The target is a DUF2188 domain-containing protein from the Rhizobium/Agrobacterium group.

Target sequence: MPRAFTSISIFAFDLDDRGQPVRAWKTVYDGGEAEAVEEAKAAARSHAGALVVKREGHPVVGEEGDPIVVFQSGKIGDFD

Starting minibinder sequence: MSADERARAARARINRLRRRYFHLLVGLRRMGLASPEELVRMWNGFVDLMEELERRVEEARRAAQ

Folding the sequences together gives this model.
């Protein structure tokens, strides 16, 4: 049975000129989940919103799994 | 740099390796260069090695306290 690969991503969102949240940036985070949440909280102080997502992957089927929202704050838009 | 900070940095490096190796294996699958059974063996072997490295990082952290 294949072991899972877990990835952690942090997203930041800003508002467009119509007030809709759009992705400002995304980064794949190499530290732990708790550290990623702290980074997202910091991002939320300078952006409209921030989000931490984790996904499970398997090499045989690829890297896609359902996103699991670990943390969100503020205005969140489409994150893929 | 404290022992906790060194351990955190080492774990981050291990996670970067895990991510890069995962993508290498996905690429081999897409190119048809490895069978599903070979991919599972290579991945599980690599994960076992990374978990051993993580244990050694934690041992070093505790020994420095």
């Amino acid at each position: 049975m294949p072991r899972a690969f877990t990835s952690i991503s942090i997203f930041a969102f800003d508002l467009d000129d119509r007030g809709q949240p759009v992705r400002a940036w995304k980064t794949v985070y190499d530290g732990g989940e708790a550290e990623a949440v702290e980074e997202a909280k910091a991002a939320a102080r300078s952006h409209a919103g921030a989000l931490v997502v984790k996904r499970e992957g398997h090499p045989v089927v690829g890297e896609e799994g359902d996103p699991i929202v670990v943390f969100q704050s503020g205005k969140i838009g489409d994150f893929d | 740099m404290s022992a906790d900070e060194r351990a955190r940095a080492a774990r981050a490096r291990i996670n970067r390796l895990r991510r890069r190796y995962f993508h290498l294996l996905v690429g081999l699958r897409r190119m048809g260069l490895a069978s599903p059974e070979e991919l599972v063996r290579m991945w599980n072997g690599f994960v076992d090695l990374m978990e051993e490295l993580e244990r050694r990082v934690e041992e070093a952290r505790r020994a420095a306290q």

All structures and binding outcomes described here are computed predictions, not measurements.

## Candidate 1: F22L

F22, on the binder's first helix, lies against target residues F5, G57, H58, P59 and E63. The binder with F22L is predicted to fall far short of the starting design. It cannot be placed reliably on the target, so its contacts are unknown. Leucine is still hydrophobic, but it probably cannot cover the surface that a broad, flat ring does.

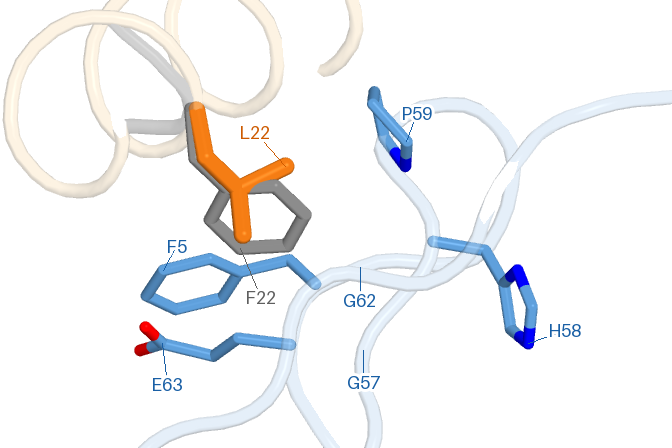
F22L is overlaid on the earlier design's pose, with the old side chain in gray, the new one in orange, and target residues including F5, H58 and P59 in blue. Each close-up shows one of several predicted models, with close polar atoms joined by dashes; the description keeps to bonds found in a majority of the models.

## Candidate 2: V40I

V40, on the binder's second helix, touches target P2. With V40I, the modelled interface is likely about as good as that of the starting design. Isoleucine keeps the P2 contact and also reaches target V60, but one more carbon seems to add little. Valine is retained.

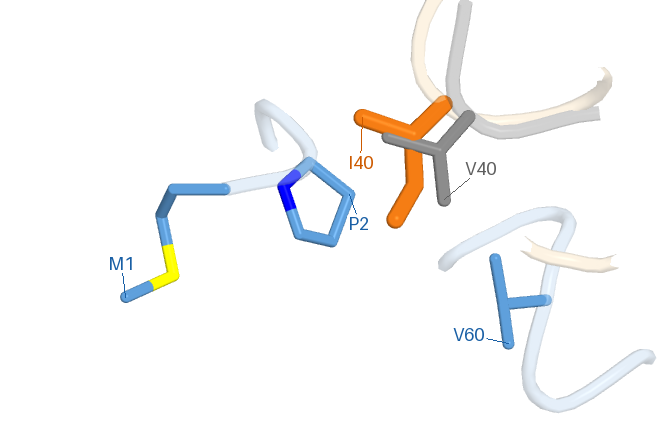
V40I is shown with target M1, P2 and V60.

## Candidate 3: W43Y

W43, on the binder's second helix, hydrogen bonds to the backbone of target R3 and rests against R3, F5 and P59. Going by the prediction, W43Y is a large loss for binding. No dependable bound arrangement emerges. Tyrosine is also aromatic and can donate a hydrogen bond, but its smaller ring and differently placed donor probably cannot serve both roles here.

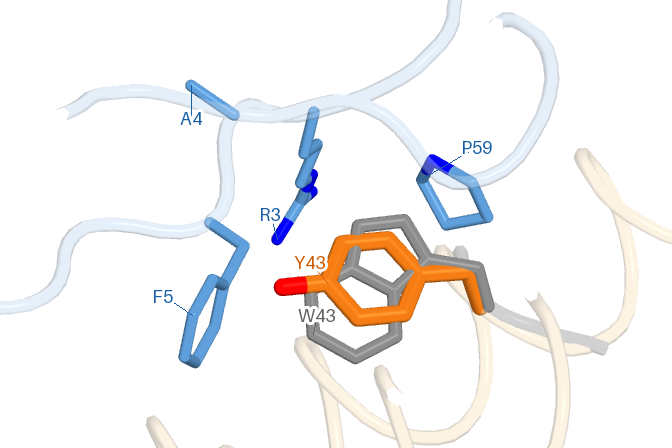
W43Y is shown beside target R3, A4, F5 and P59.

## Candidate 4: R18L+V26R

On the first helix, binder R18 leans on target F5, and binder V26 on target P59. With R18L+V26R, predicted binding deteriorates sharply from the starting design. The complex is too uncertain to yield contacts. Leucine may fit poorly against F5, or arginine may crowd the loop around P59, but the pair does not separate these possibilities.

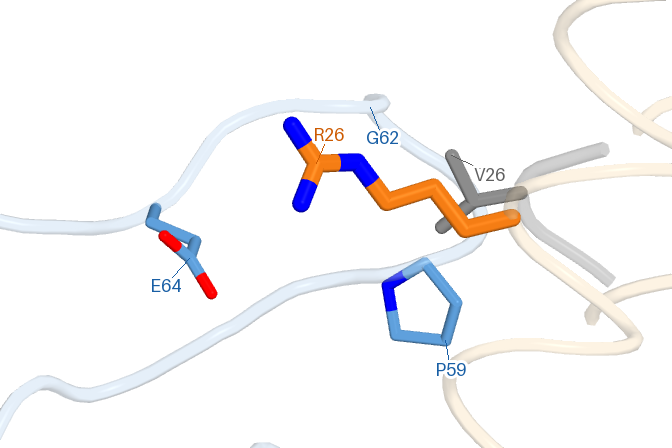
V26R is shown near target P59, G62 and E64.

## Candidate 5: V40R

This mutation replaces binder V40, which touches target P2, with a long, positively charged residue. The binder with V40R is predicted to outbind the starting design and becomes the best design so far.

R40 lies against target V60, and other contacts shift. Binder F22 trades target E63 for E64, binder V26 reaches target G62, and binder R30 forms a salt bridge with E63. Binder W43 stops packing against target R3, and binder N44 loses its hydrogen bond to the backbone of target M1. The gain may come from a better overall seating against the target loop spanning H58 to E64.

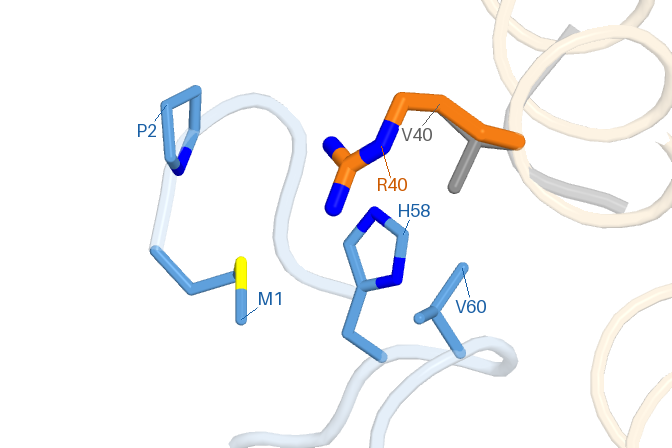
V40R is shown with target M1, P2, H58 and V60.

## Candidate 6: R18K+E51Q

Binder R18 touches target F5, while E51, on the binder's second helix, forms a salt bridge with target R3. The modelled interface with R18K+E51Q is likely worse than that of the best design so far. K18 still meets F5, but Q51 has no lasting partner. Among other shifts, binder F22 loses target E64, and binder V26 moves from target G62 to P59. Removing a negative charge near R3 is a plausible cost, although neither mutation is tested alone.

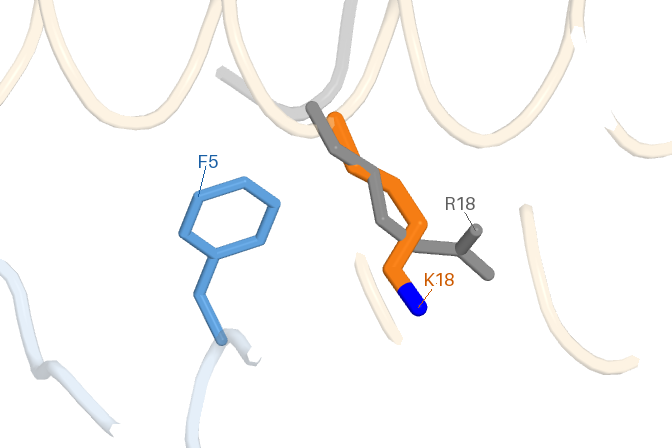
R18K is shown next to target F5.

## Candidate 7: R8N

R8, early in the binder's first helix, contacts E35 on a target helix. By the calculation, R8N is a loss for binding. The short asparagine makes no persistent contact with the target. The cause could be the removal of positive charge near an acidic residue, or asparagine's weaker tendency to form a helix.

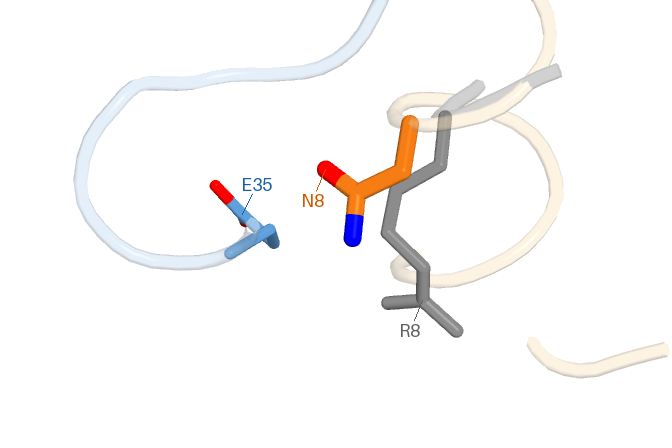
R8N is shown with target E35.

## Candidate 8: N15Q

N15, on the binder's first helix, touches target D30 and hydrogen bonds to its backbone. With N15Q, predicted binding improves over the best design so far, and the mutation is carried forward with V40R.

Q15 still touches D30, but its hydrogen bond now goes to the backbone of T6, in a target strand. The extra methylene probably lets the same amide group reach a better placed partner. Binder R8 loses its contact with target E35, which suggests that this contact is not itself essential.

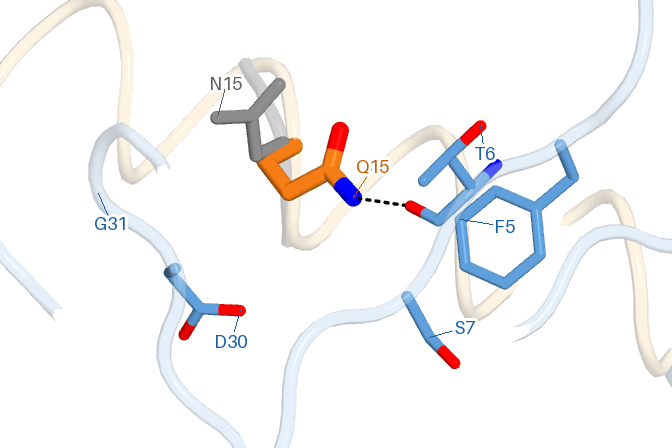
N15Q is shown among target F5, T6, S7, D30 and G31.

## Candidate 9: Q15N+F22Y

Binder Q15 bonds to the backbone of target T6, and binder F22 sits against target F5, G57, H58, P59 and E64. The binder with Q15N+F22Y is expected to underperform the best design so far. N15 returns to the backbone of target D30, while Y22 keeps all the ring's contacts except E64. Undoing a favorable mutation could account for the decline, so the effect of the added hydroxyl remains unclear.

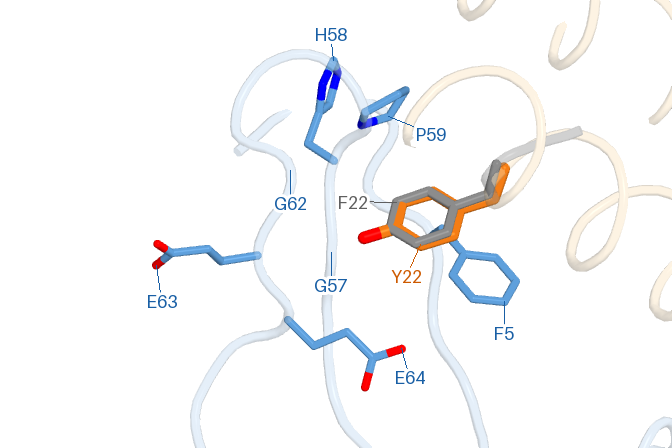
F22Y is shown with target residues including F5, G57, H58, P59 and E64.

## Candidate 10: R18Y

Here an aromatic ring replaces binder R18, which rests on target F5. The computed interface with R18Y is likely far worse than that of the best design so far. The binder has no trustworthy placement, so contacts cannot explain the result. Two rings can stack favorably, but a rigid tyrosine may not fit where a flexible arginine can bend alongside F5.

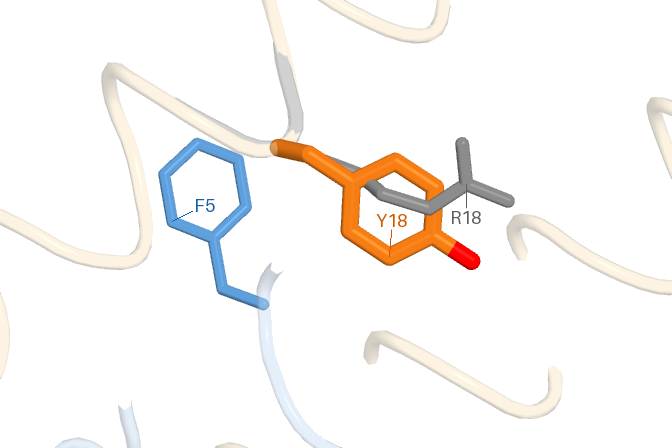
R18Y is overlaid on the earlier design's pose beside target F5.

## Candidate 11: R29N

R29, late in the binder's first helix, hydrogen bonds to the backbone of target V60 and lies along V60, V61 and G62. As modelled, R29N is a setback for binding. N29 bonds to the backbone at target P59 and V60 but gives up the packing along the loop. Arginine's length therefore seems to supply something that hydrogen bonds alone do not replace.

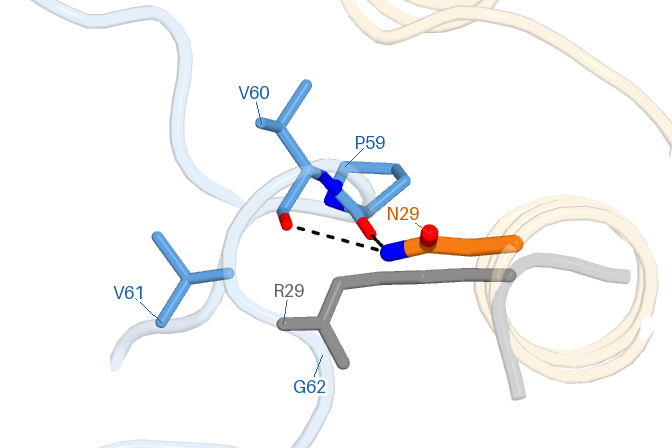
R29N is shown with target P59, V60, V61 and G62.

## Candidate 12: R30K

In the best design so far, R30 on the binder's first helix only grazes target E63. With R30K, predicted binding holds steady. Lysine keeps the positive charge but finds no stable partner, and a contact this marginal probably costs little to lose. Arginine stays in place.

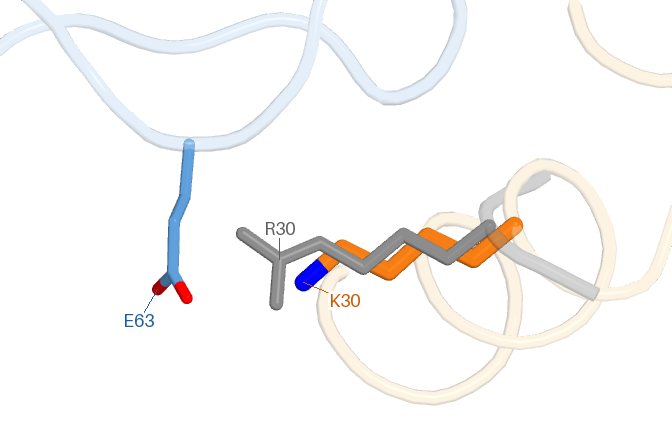
R30K is shown near target E63.

## Candidate 13: A12P+R40Y

Binder A12, on the first helix, touches target D30, and binder R40, on the second, touches target V60. The binder with A12P+R40Y is predicted to bind less well than the best design so far. P12 still meets D30, and Y40 contacts target H58 as well as V60, but binder R16 loses its salt bridge to D30. Proline lacks a backbone amide hydrogen and may distort the helix one turn from R16, though a cost from the tyrosine cannot be excluded.

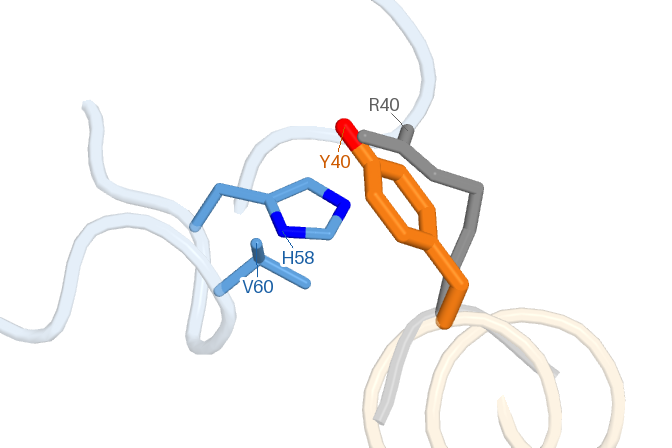
R40Y is shown beside target H58 and V60.

## Candidate 14: P36I

P36, near the start of the binder's second helix, makes only glancing contact with target V60. The modelled interface with P36I is likely on a par with that of the best design so far. Isoleucine settles against V60, and binder V26 and R29 gain contacts with target P59, while binder F22 loses target E64. These changes may offset one another, and the mutation is not kept.

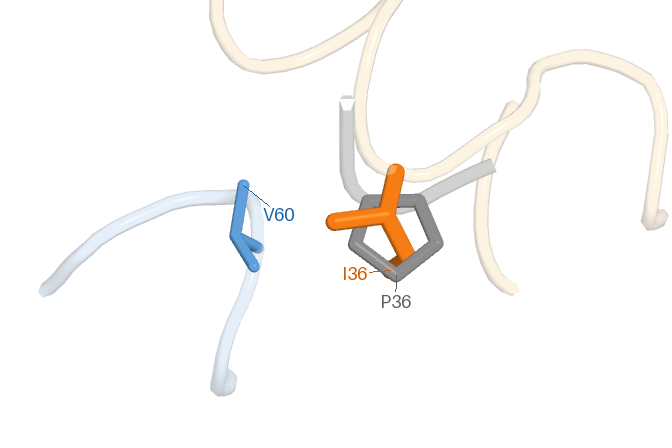
P36I is shown with target V60.

## Candidate 15: R18N

This candidate shortens binder R18, the neighbor of target F5, to a neutral amide. On the computed evidence, R18N is a loss for binding. N18 still touches F5, and binder N44 gains a backbone hydrogen bond with target R3, so the contacts do not explain the decline. Length, positive charge or helix stability may matter at this position.

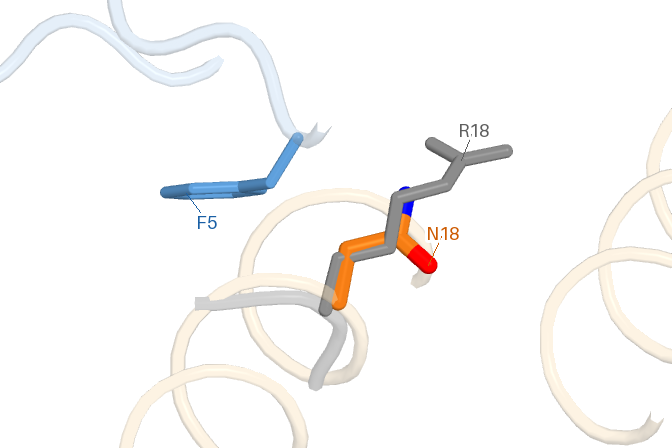
R18N is shown beside target F5.

## Candidate 16: R18K+V47W

Binder R18 rests on target F5, and V47, on the binder's second helix, touches target R3. With R18K+V47W, predicted binding improves over the best design so far, and both mutations are carried forward.

K18 keeps the F5 contact, while W47 covers target A4 as well as R3. Binder V26 gains contact with target P59 and binder N44 with R3, although binder E51 loses its salt bridge to R3. The broad indole plausibly buries more of the target's N-terminal segment. V47W is never tested alone, however, so the credit belongs to the pair.

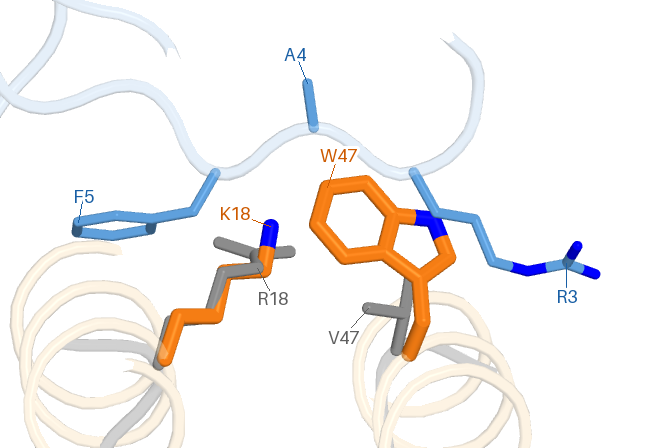
R18K+V47W is shown with target R3, A4 and F5.

## Candidate 17: Q15R

Binder Q15 touches target D30 and hydrogen bonds to the backbone of target T6. The binder with Q15R is predicted to underperform the best design so far. R15 keeps both interactions and adds hydrogen bonds to the backbone of target D30 and G31, so the contacts alone do not explain the loss. Confining a long, charged side chain and stripping away its water may cost more than those bonds return.

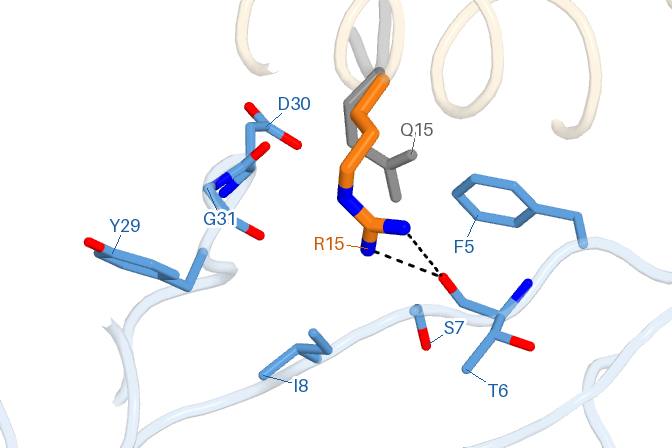
Q15R is shown among target residues including T6, D30 and G31.

## The final design

The best design overall is candidate 16, which carries N15Q+R18K+V40R+V47W. It is predicted to bind far better than the starting design, and its interface is modelled with confidence.

Final sequence: MSADERARAARARIQRLKRRYFHLLVGLRRMGLASPEELRRMWNGFWDLMEELERRVEEARRAAQ

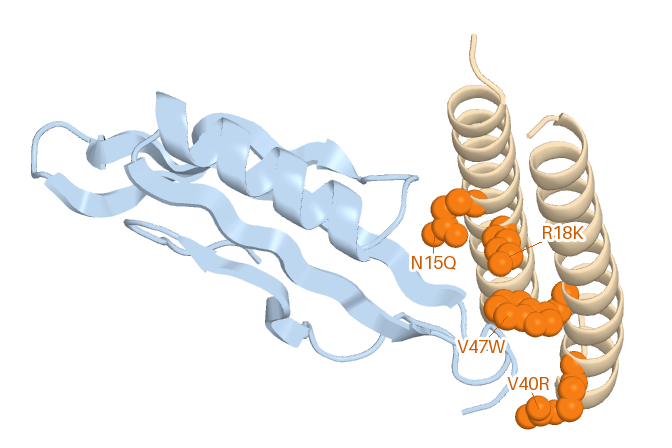
The whole final complex is shown with the target in pale blue, the binder in pale orange, and the side chains that differ from the start as orange spheres.

## What this target wants from a binder

The predictions favor an aromatic center, with binder F22 and W43 against target F5, H58 and P59, and W43 also bonding to the backbone of target R3. Beside this center, they favor a long, flexible, positive side chain at binder position 18, and glutamine at position 15 to reach the backbone of target T6.

Along the target loop around V60, the favored design places arginines at binder positions 29 and 40 and keeps the hydrophobic L25 and V26. Target D30 is met by salt bridges from binder R16 and R19. Target R3 pairs with binder D48 and is covered by binder W47, which is favored in combination with K18.

The predictions argue against shrinking either central aromatic residue, against tyrosine at binder position 18, against arginine at 15, and against asparagine in place of arginine at 8, 18 or 29. Proline at 12 and arginine at 26 are suspect, though each appears only in a pair. Additional contacts do not guarantee better predicted binding, and the favored side chains appear to be those whose length and shape suit the surface they face.